# Design review: a minibinder for a Chromobacterium LprI-like domain

The target was a lysozyme inhibitor LprI-like N-terminal domain-containing protein from Chromobacterium, possibly represented by just one domain.

Target sequence: MKRMLMLATLALPAVCGAGALDDCMRAEAQSPAVSVCLQQRLSKAEAELTRGENQAAAAMRELDQITGNRYRARLALSQSGRAFKTYLDKQCRWVASSYASGNGVDQARTACRVDLIEQRLSQLAAHAGN

Starting binder, 83 residues: ELKLDGDFSEELKEVIKKFYEKYKKKYPDKPEVAAALSLISAADYLYENKDDYDEEELEKASKWIEENLDDYEEEALDYLESQ

The site was a mostly helical surface rich in arginine and lysine. The binder's second helix presented Ala43, Tyr47 and Lys50, its third Glu55, Glu59 and Glu66, a loop Leu69, and its fourth helix Glu73, Glu74, Leu77 and Glu81.

Every structure and binding outcome here was computed rather than measured. Each design was built on the best so far, the baseline, and compared with it.

## 1. Glu66 to Lys, Leu69 to Met, Glu74 to Arg

Under these three swaps, predicted binding was far worse, with no reliable placement on the target. Binder Glu66 and Glu74 had formed salt bridges with target Arg82 and Arg72, respectively, and binder Leu69 had rested on Arg82. The charge reversals probably turned attraction into repulsion, though no swap was isolated.

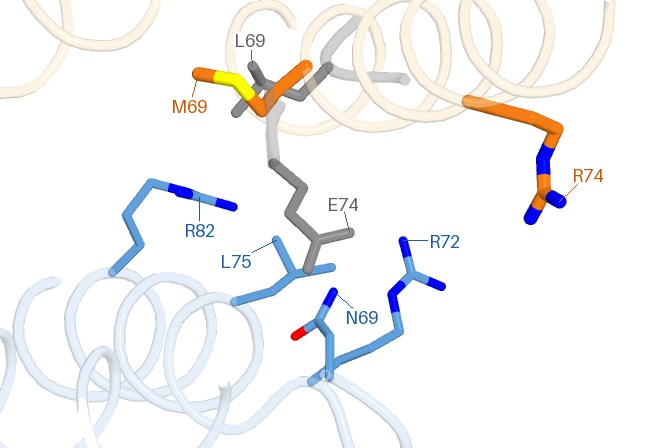
Glu74 to Arg and Leu69 to Met, overlaid on the earlier pose, with old side chains gray, new ones orange and target Asn69, Arg72, Leu75 and Arg82 blue. Here and below, any dashes link polar atoms that lie close in one sampled model; the text counts only contacts that most of the models share.

## 2. Glu73 to Arg

Glu73 to Arg sharply weakened predicted binding and left the pose uncertain. The glutamate had lain against target Leu75, hydrogen-bonded to Ser78 and paired with Arg82. An arginine would lose that pairing and probably repel Arg82.

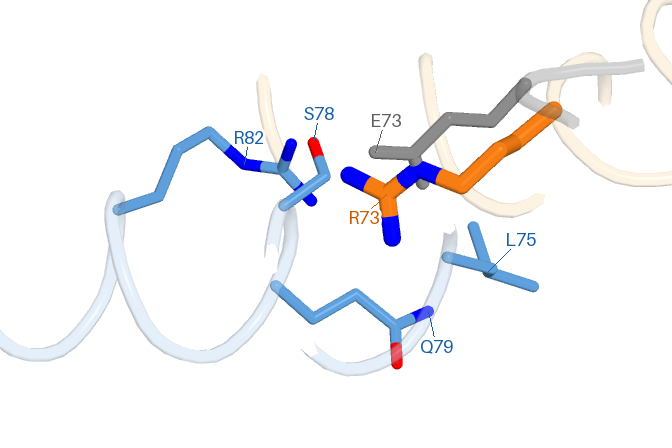
Glu73 to Arg, overlaid on the earlier pose by target Leu75, Ser78, Gln79 and Arg82.

## 3. Tyr47 to Glu, Glu59 to Trp, Glu74 to Trp

Modelled binding with these swaps worsened greatly, and no dependable complex emerged. Binder Tyr47 had hydrogen-bonded to target Glu46 and Arg113 while packing against Glu46, Lys85 and Leu88. Binder Glu59 and Glu74 had paired with target Lys90 and Arg72. Losing the ring or either charge could have contributed.

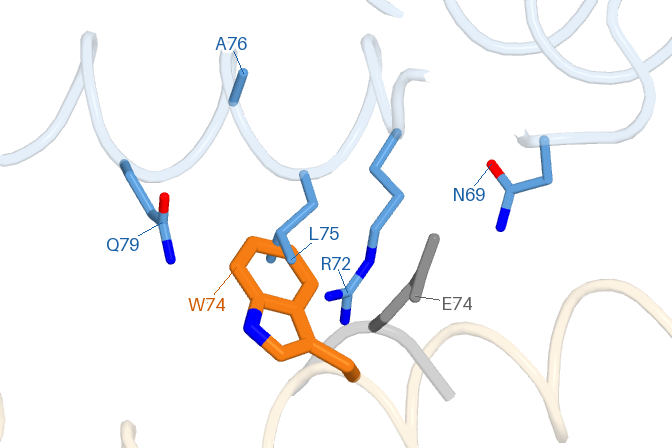
Glu74 to Trp, overlaid on the earlier pose near target Asn69, Arg72 and Leu75.

## 4. Glu81 to Asp

The Glu81 to Asp variant was predicted to bind more avidly than the baseline. Like the glutamate, the aspartate leaned on target Arg61 and formed salt bridges with Arg61 and Arg74, so the contacts did not explain the gain. A shorter side chain may have sacrificed less freedom on binding. Asp81 was carried forward.

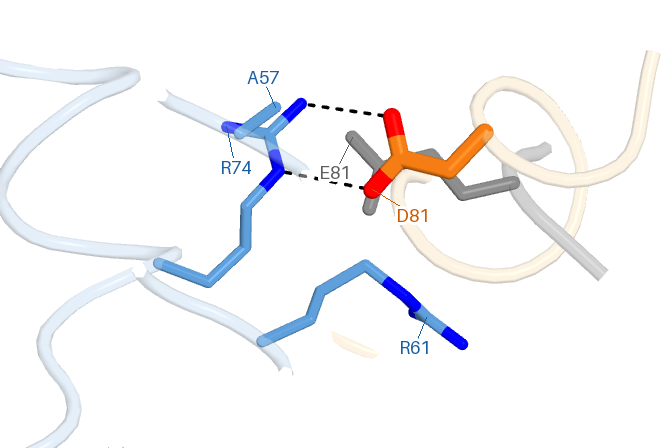
Glu81 to Asp beside target Ala57, Arg61 and Arg74.

## 5. Glu66 to Gly, Glu73 to Lys, Leu77 to Glu

The computed verdict on these swaps was a large loss, without a credible pose. Binder Glu66 and Glu73 had both paired with target Arg82, and binder Leu77 had nestled against target Arg74, Leu75 and Ser78. The design removed both acids and charged a hydrophobic position, so the cause could not be narrowed down.

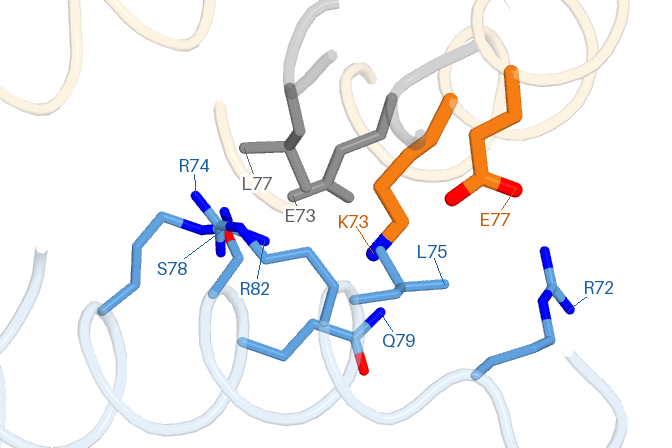
Glu73 to Lys and Leu77 to Glu, overlaid on the earlier pose by target Arg74, Leu75, Ser78 and Arg82.

## 6. Tyr47 to Trp, Lys50 to Arg, Asp78 to Gln

With these swaps in place, the binder outperformed the baseline in predicted binding. Trp47 gave up the tyrosine's hydrogen bonds and its packing on target Glu46, kept Lys85 and Leu88, and reached Leu49 and Ile117, a hydrophobic patch plausibly suited to the larger ring.

Binder Lys50 had rested against target Asp89 and Arg113. Arg50 formed salt bridges with target Glu46 and Asp89, although it too sat near the like-charged Arg113, which now paired with binder Asp51. Binder position 78 made no lasting contact before or after. No swap could be credited alone, and all three entered the baseline.

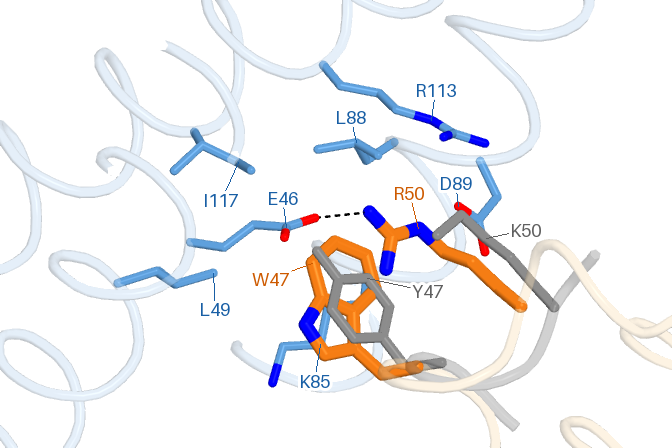
Tyr47 to Trp and Lys50 to Arg among target Glu46, Leu49, Lys85, Leu88, Asp89, Arg113 and Ile117.

## 7. Glu73 to Arg

Under Glu73 to Arg, predicted binding was again far worse, and the placement unreliable. Glu73 had still been engaging target Leu75, Ser78 and Arg82. The updated baseline apparently could not absorb this charge reversal either.

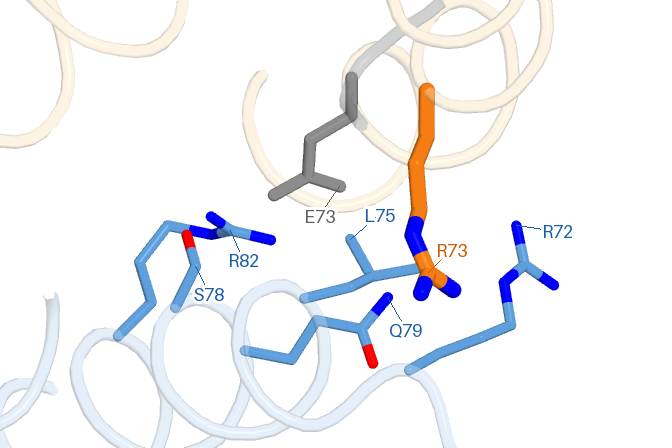
Glu73 to Arg, overlaid on the earlier pose near target Leu75, Ser78 and Arg82.

## 8. Leu77 to Glu

Leu77 to Glu greatly weakened predicted binding, leaving no trustworthy pose. Although target Arg74 offered a nearby positive charge, the leucine had packed against it, Leu75 and Ser78. This spot seemed to need close nonpolar packing more than another acid.

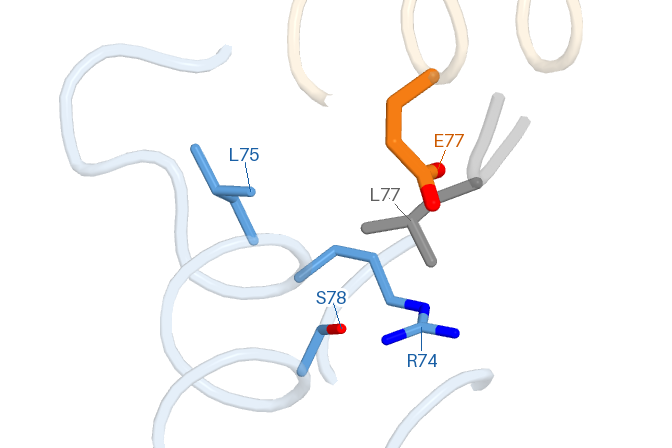
Leu77 to Glu, overlaid on the earlier pose by target Arg74, Leu75 and Ser78.

## 9. Leu77 to Met

Modelled binding with Leu77 to Met worsened sharply. Methionine kept the contact with target Arg74 but lost Leu75 and Ser78, and binder Ala43 came away from target Arg82. Hydrophobicity alone was apparently insufficient, suggesting that leucine's branched shape mattered.

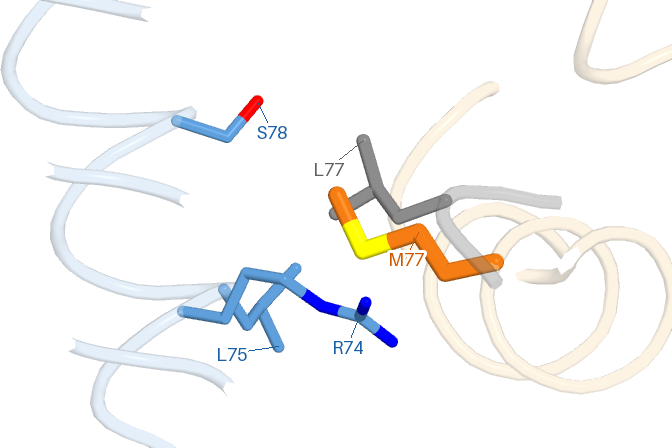
Leu77 to Met beside target Arg74, Leu75 and Ser78.

## 10. Trp47 to Asp

The Trp47 to Asp variant was predicted to bind far less avidly than the baseline. The pose shifted, and position 47 traded target Leu49, Lys85, Leu88 and Ile117 for packing and a hydrogen bond with Thr86, close to the like-charged Asp89.

Binder Arg50 lost its bridge to target Glu46, and both it and binder Asp51 moved from target Arg113 toward Arg93, where Asp51 formed a new bridge. A large ring had probably helped hold this helix in position.

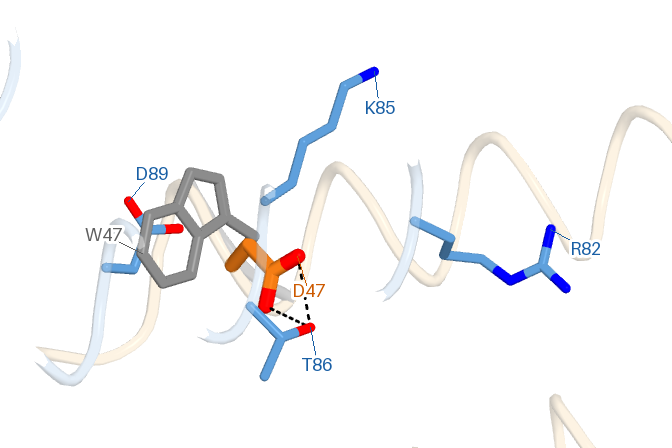
Trp47 to Asp, with the old binder overlaid on the new pose, near target Lys85, Thr86 and Asp89.

## 11. Glu74 to Ser

The computed verdict on Glu74 to Ser was a heavy loss. The glutamate had hydrogen-bonded to Asn69 and paired with Arg72 in a target loop, whereas serine only grazed those residues and Leu75. Binder Ala43 also lost target Arg82, and binder Trp47 lost target Ile117. Serine probably lacked the reach and charge to secure the loop.

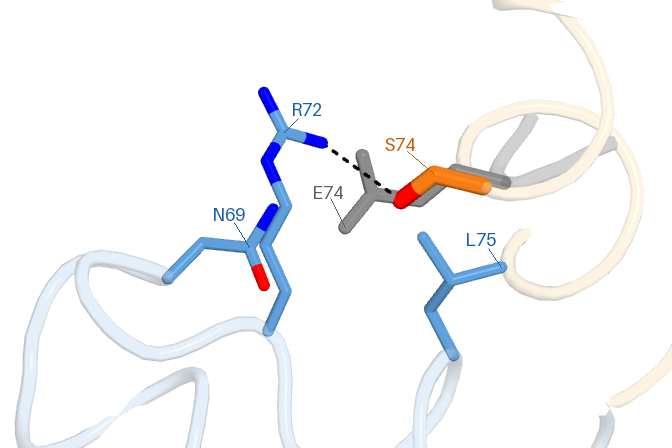
Glu74 to Ser beside target Asn69, Arg72 and Leu75.

## 12. Glu55 to Arg, Glu66 to Asp, Leu77 to Trp

With these swaps in place, the binder fell far below the baseline in predicted binding and had no convincing pose. Binder Glu55 and Glu66 had packed and paired with target Arg93 and Arg82, respectively. Repulsion at 55, shorter reach at 66 or crowding in Leu77's niche could each have been responsible.

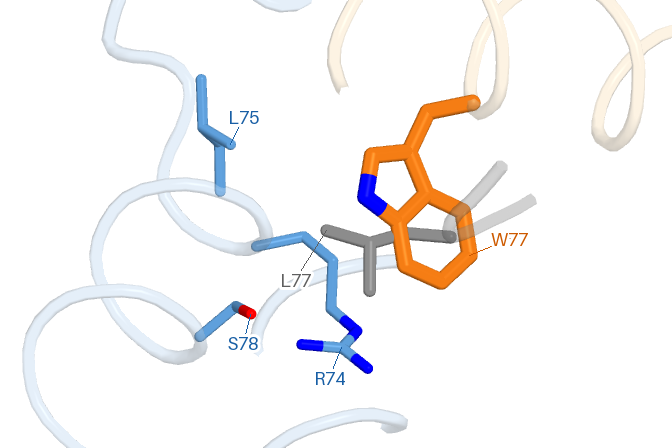
Leu77 to Trp, overlaid on the earlier pose by target Arg74, Leu75 and Ser78.

## 13. Glu73 to Asp

Under Glu73 to Asp, predicted binding was far worse, with no reliable complex. The charge was preserved, so glutamate's extra methylene was probably needed to engage target Leu75, Ser78 and Arg82 together. The same shortening had been favorable at binder position 81.

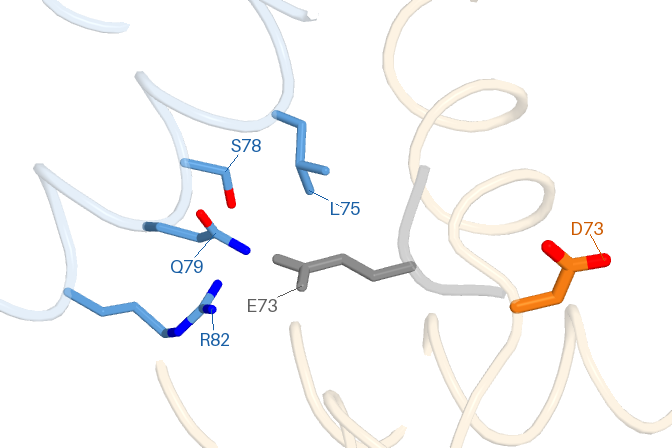
Glu73 to Asp, overlaid on the earlier pose by target Leu75, Ser78 and Arg82.

## 14. Trp47 to Met, Glu59 to Trp, Asp81 to Gln

These swaps greatly weakened predicted binding and left the placement unresolved. They removed the ring over the target's Leu49, Leu88 and Ile117 patch, along with the acids pairing with target Lys90, Arg61 and Arg74. Their separate costs remained unknown.

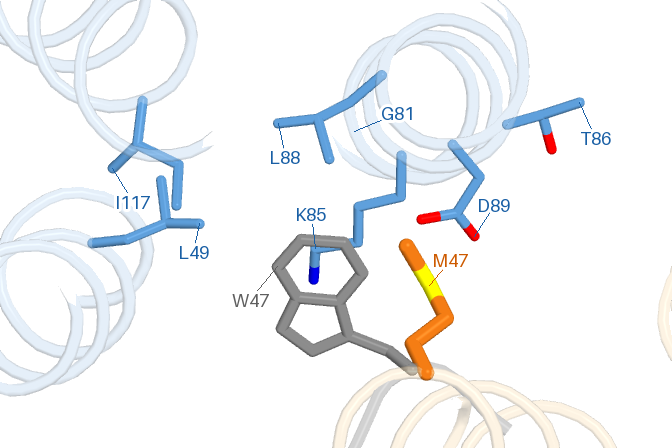
Trp47 to Met, overlaid on the earlier pose near target Leu49, Lys85, Leu88 and Ile117.

## 15. Leu77 to Gln

Modelled binding with Leu77 to Gln worsened greatly, without a dependable pose. Glutamine is neutral, so charge alone was unlikely to explain the earlier result with glutamate. Both probably failed to reproduce leucine's fit against target Arg74, Leu75 and Ser78.

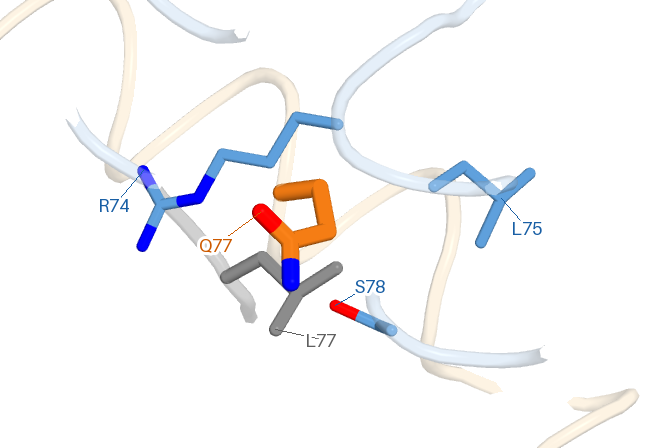
Leu77 to Gln beside target Arg74, Leu75 and Ser78.

## 16. Leu69 to Asp

The Leu69 to Asp variant was predicted to bind far less avidly than the baseline. The loop leucine had only brushed target Arg82, and aspartate formed a salt bridge with it. However, binder Ala43 and Glu66 both lost their Arg82 contacts, suggesting that the new acid displaced existing partners.

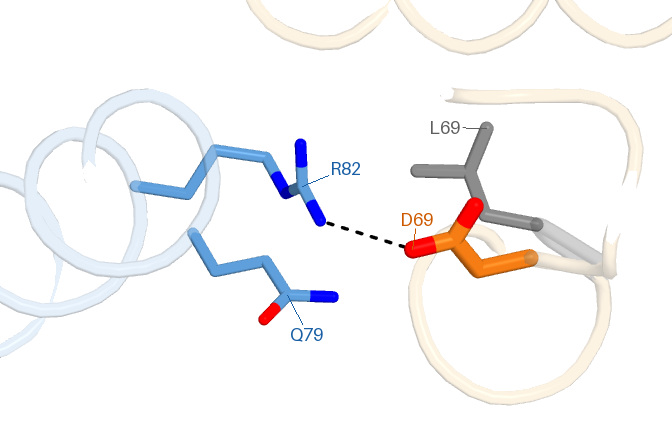
Leu69 to Asp beside target Gln79 and Arg82.

## 17. Leu69 to Glu

The computed verdict on Leu69 to Glu was a large loss. This acid also gained a bridge to target Arg82, but the pose shifted. Binder Ile40 replaced Ala43 against Arg82, binder Asp70 met target Leu75 and Gln79, and binder Trp47 lost target Lys85 and Leu88. Either acid at 69 seemed to disturb more than it added.

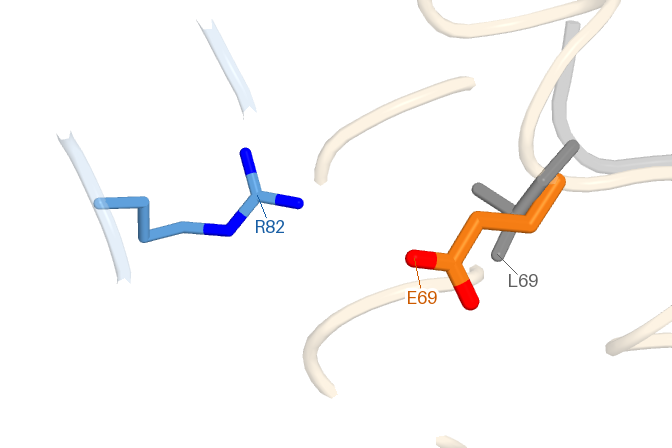
Leu69 to Glu beside target Arg82, with the old binder overlaid on the new pose.

## 18. Glu59 to Trp, Glu66 to Asp, Glu73 to Asp

With these swaps in place, the binder badly underperformed the baseline in predicted binding, and its pose was uncertain. The design removed target Lys90's partner and shortened both acids serving target Arg82. Glu73 to Asp had been very costly alone, so little could be inferred about the other two.

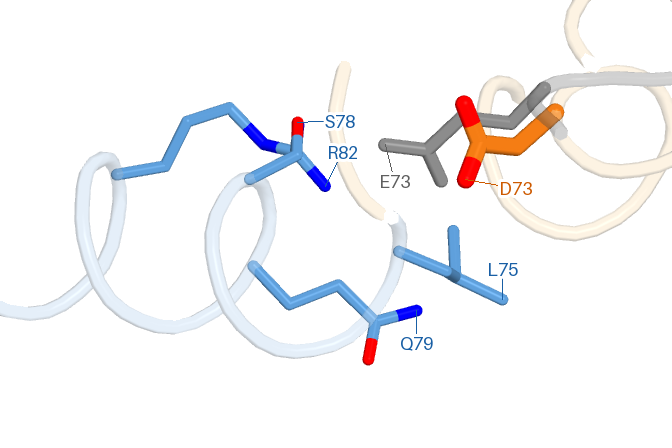
Glu73 to Asp, overlaid on the earlier pose near target Leu75, Ser78 and Arg82.

## 19. Arg50 to Tyr, Leu77 to Trp, Asp81 to Tyr

Under these swaps, predicted binding was far worse, with no credible placement. The tyrosines could not replace the salt bridges from binder Arg50 to target Glu46 and Asp89, or from binder Asp81 to target Arg61 and Arg74. Tryptophan may also have overfilled Leu77's niche, but no swap was isolated.

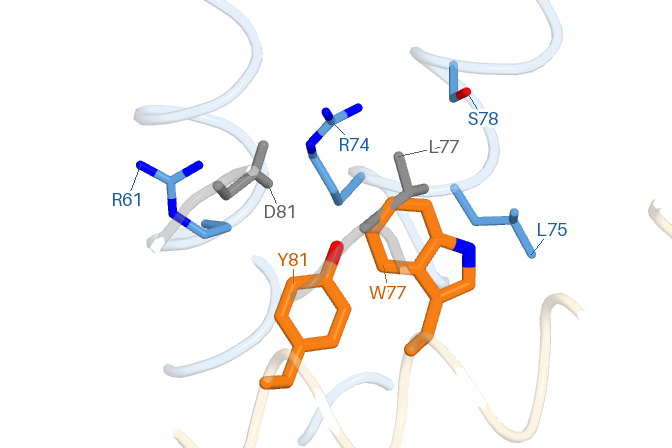
Asp81 to Tyr and Leu77 to Trp, overlaid on the earlier pose by target Arg61, Arg74, Leu75 and Ser78.

## What the target wanted

Design 6 was the best overall, carrying Tyr47 to Trp, Lys50 to Arg, Asp78 to Gln and Glu81 to Asp. Its predicted binding was far better than the start's, and its interface was modelled with confidence.

Final binder: ELKLDGDFSEELKEVIKKFYEKYKKKYPDKPEVAAALSLISAADYLWENRDDYDEEELEKASKWIEENLDDYEEEALQYLDSQ

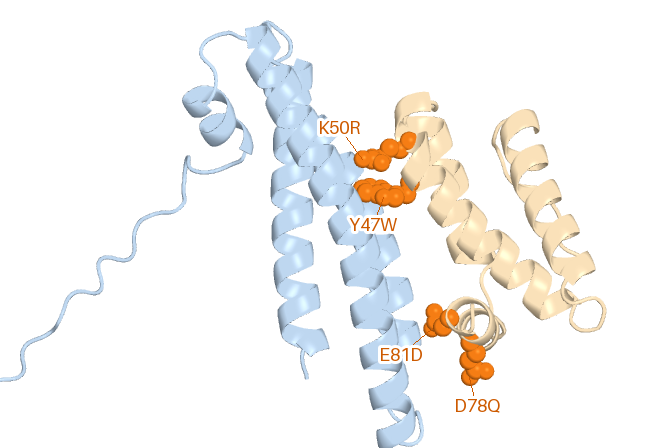
The final complex, with the target pale blue, the binder pale orange and side chains differing from the start as orange spheres.

The predictions favored acids of the right length facing the target's arginines: binder Glu73 at Arg82, Glu74 at Arg72, and Asp81 at Arg61 and Arg74. Binder Asp51, Glu55, Glu59 and Glu66 paired with target Arg113, Arg93, Lys90 and Arg82, respectively, but were never swapped alone.

They also favored two packing anchors: a branched leucine at binder position 77, against target Arg74, Leu75 and Ser78, and a large aromatic at 47, over target Leu49, Lys85, Leu88 and Ile117. Positive charge had a place at binder position 50, facing target Glu46 and Asp89, though Arg50 and Trp47 were only introduced together.

The predictions argued against reversing or shortening Glu73, trimming Glu74 to serine, replacing Leu77, or putting an acid at binder position 47 or 69. Even on this basic surface, a new salt bridge did not pay when established contacts were lost with it.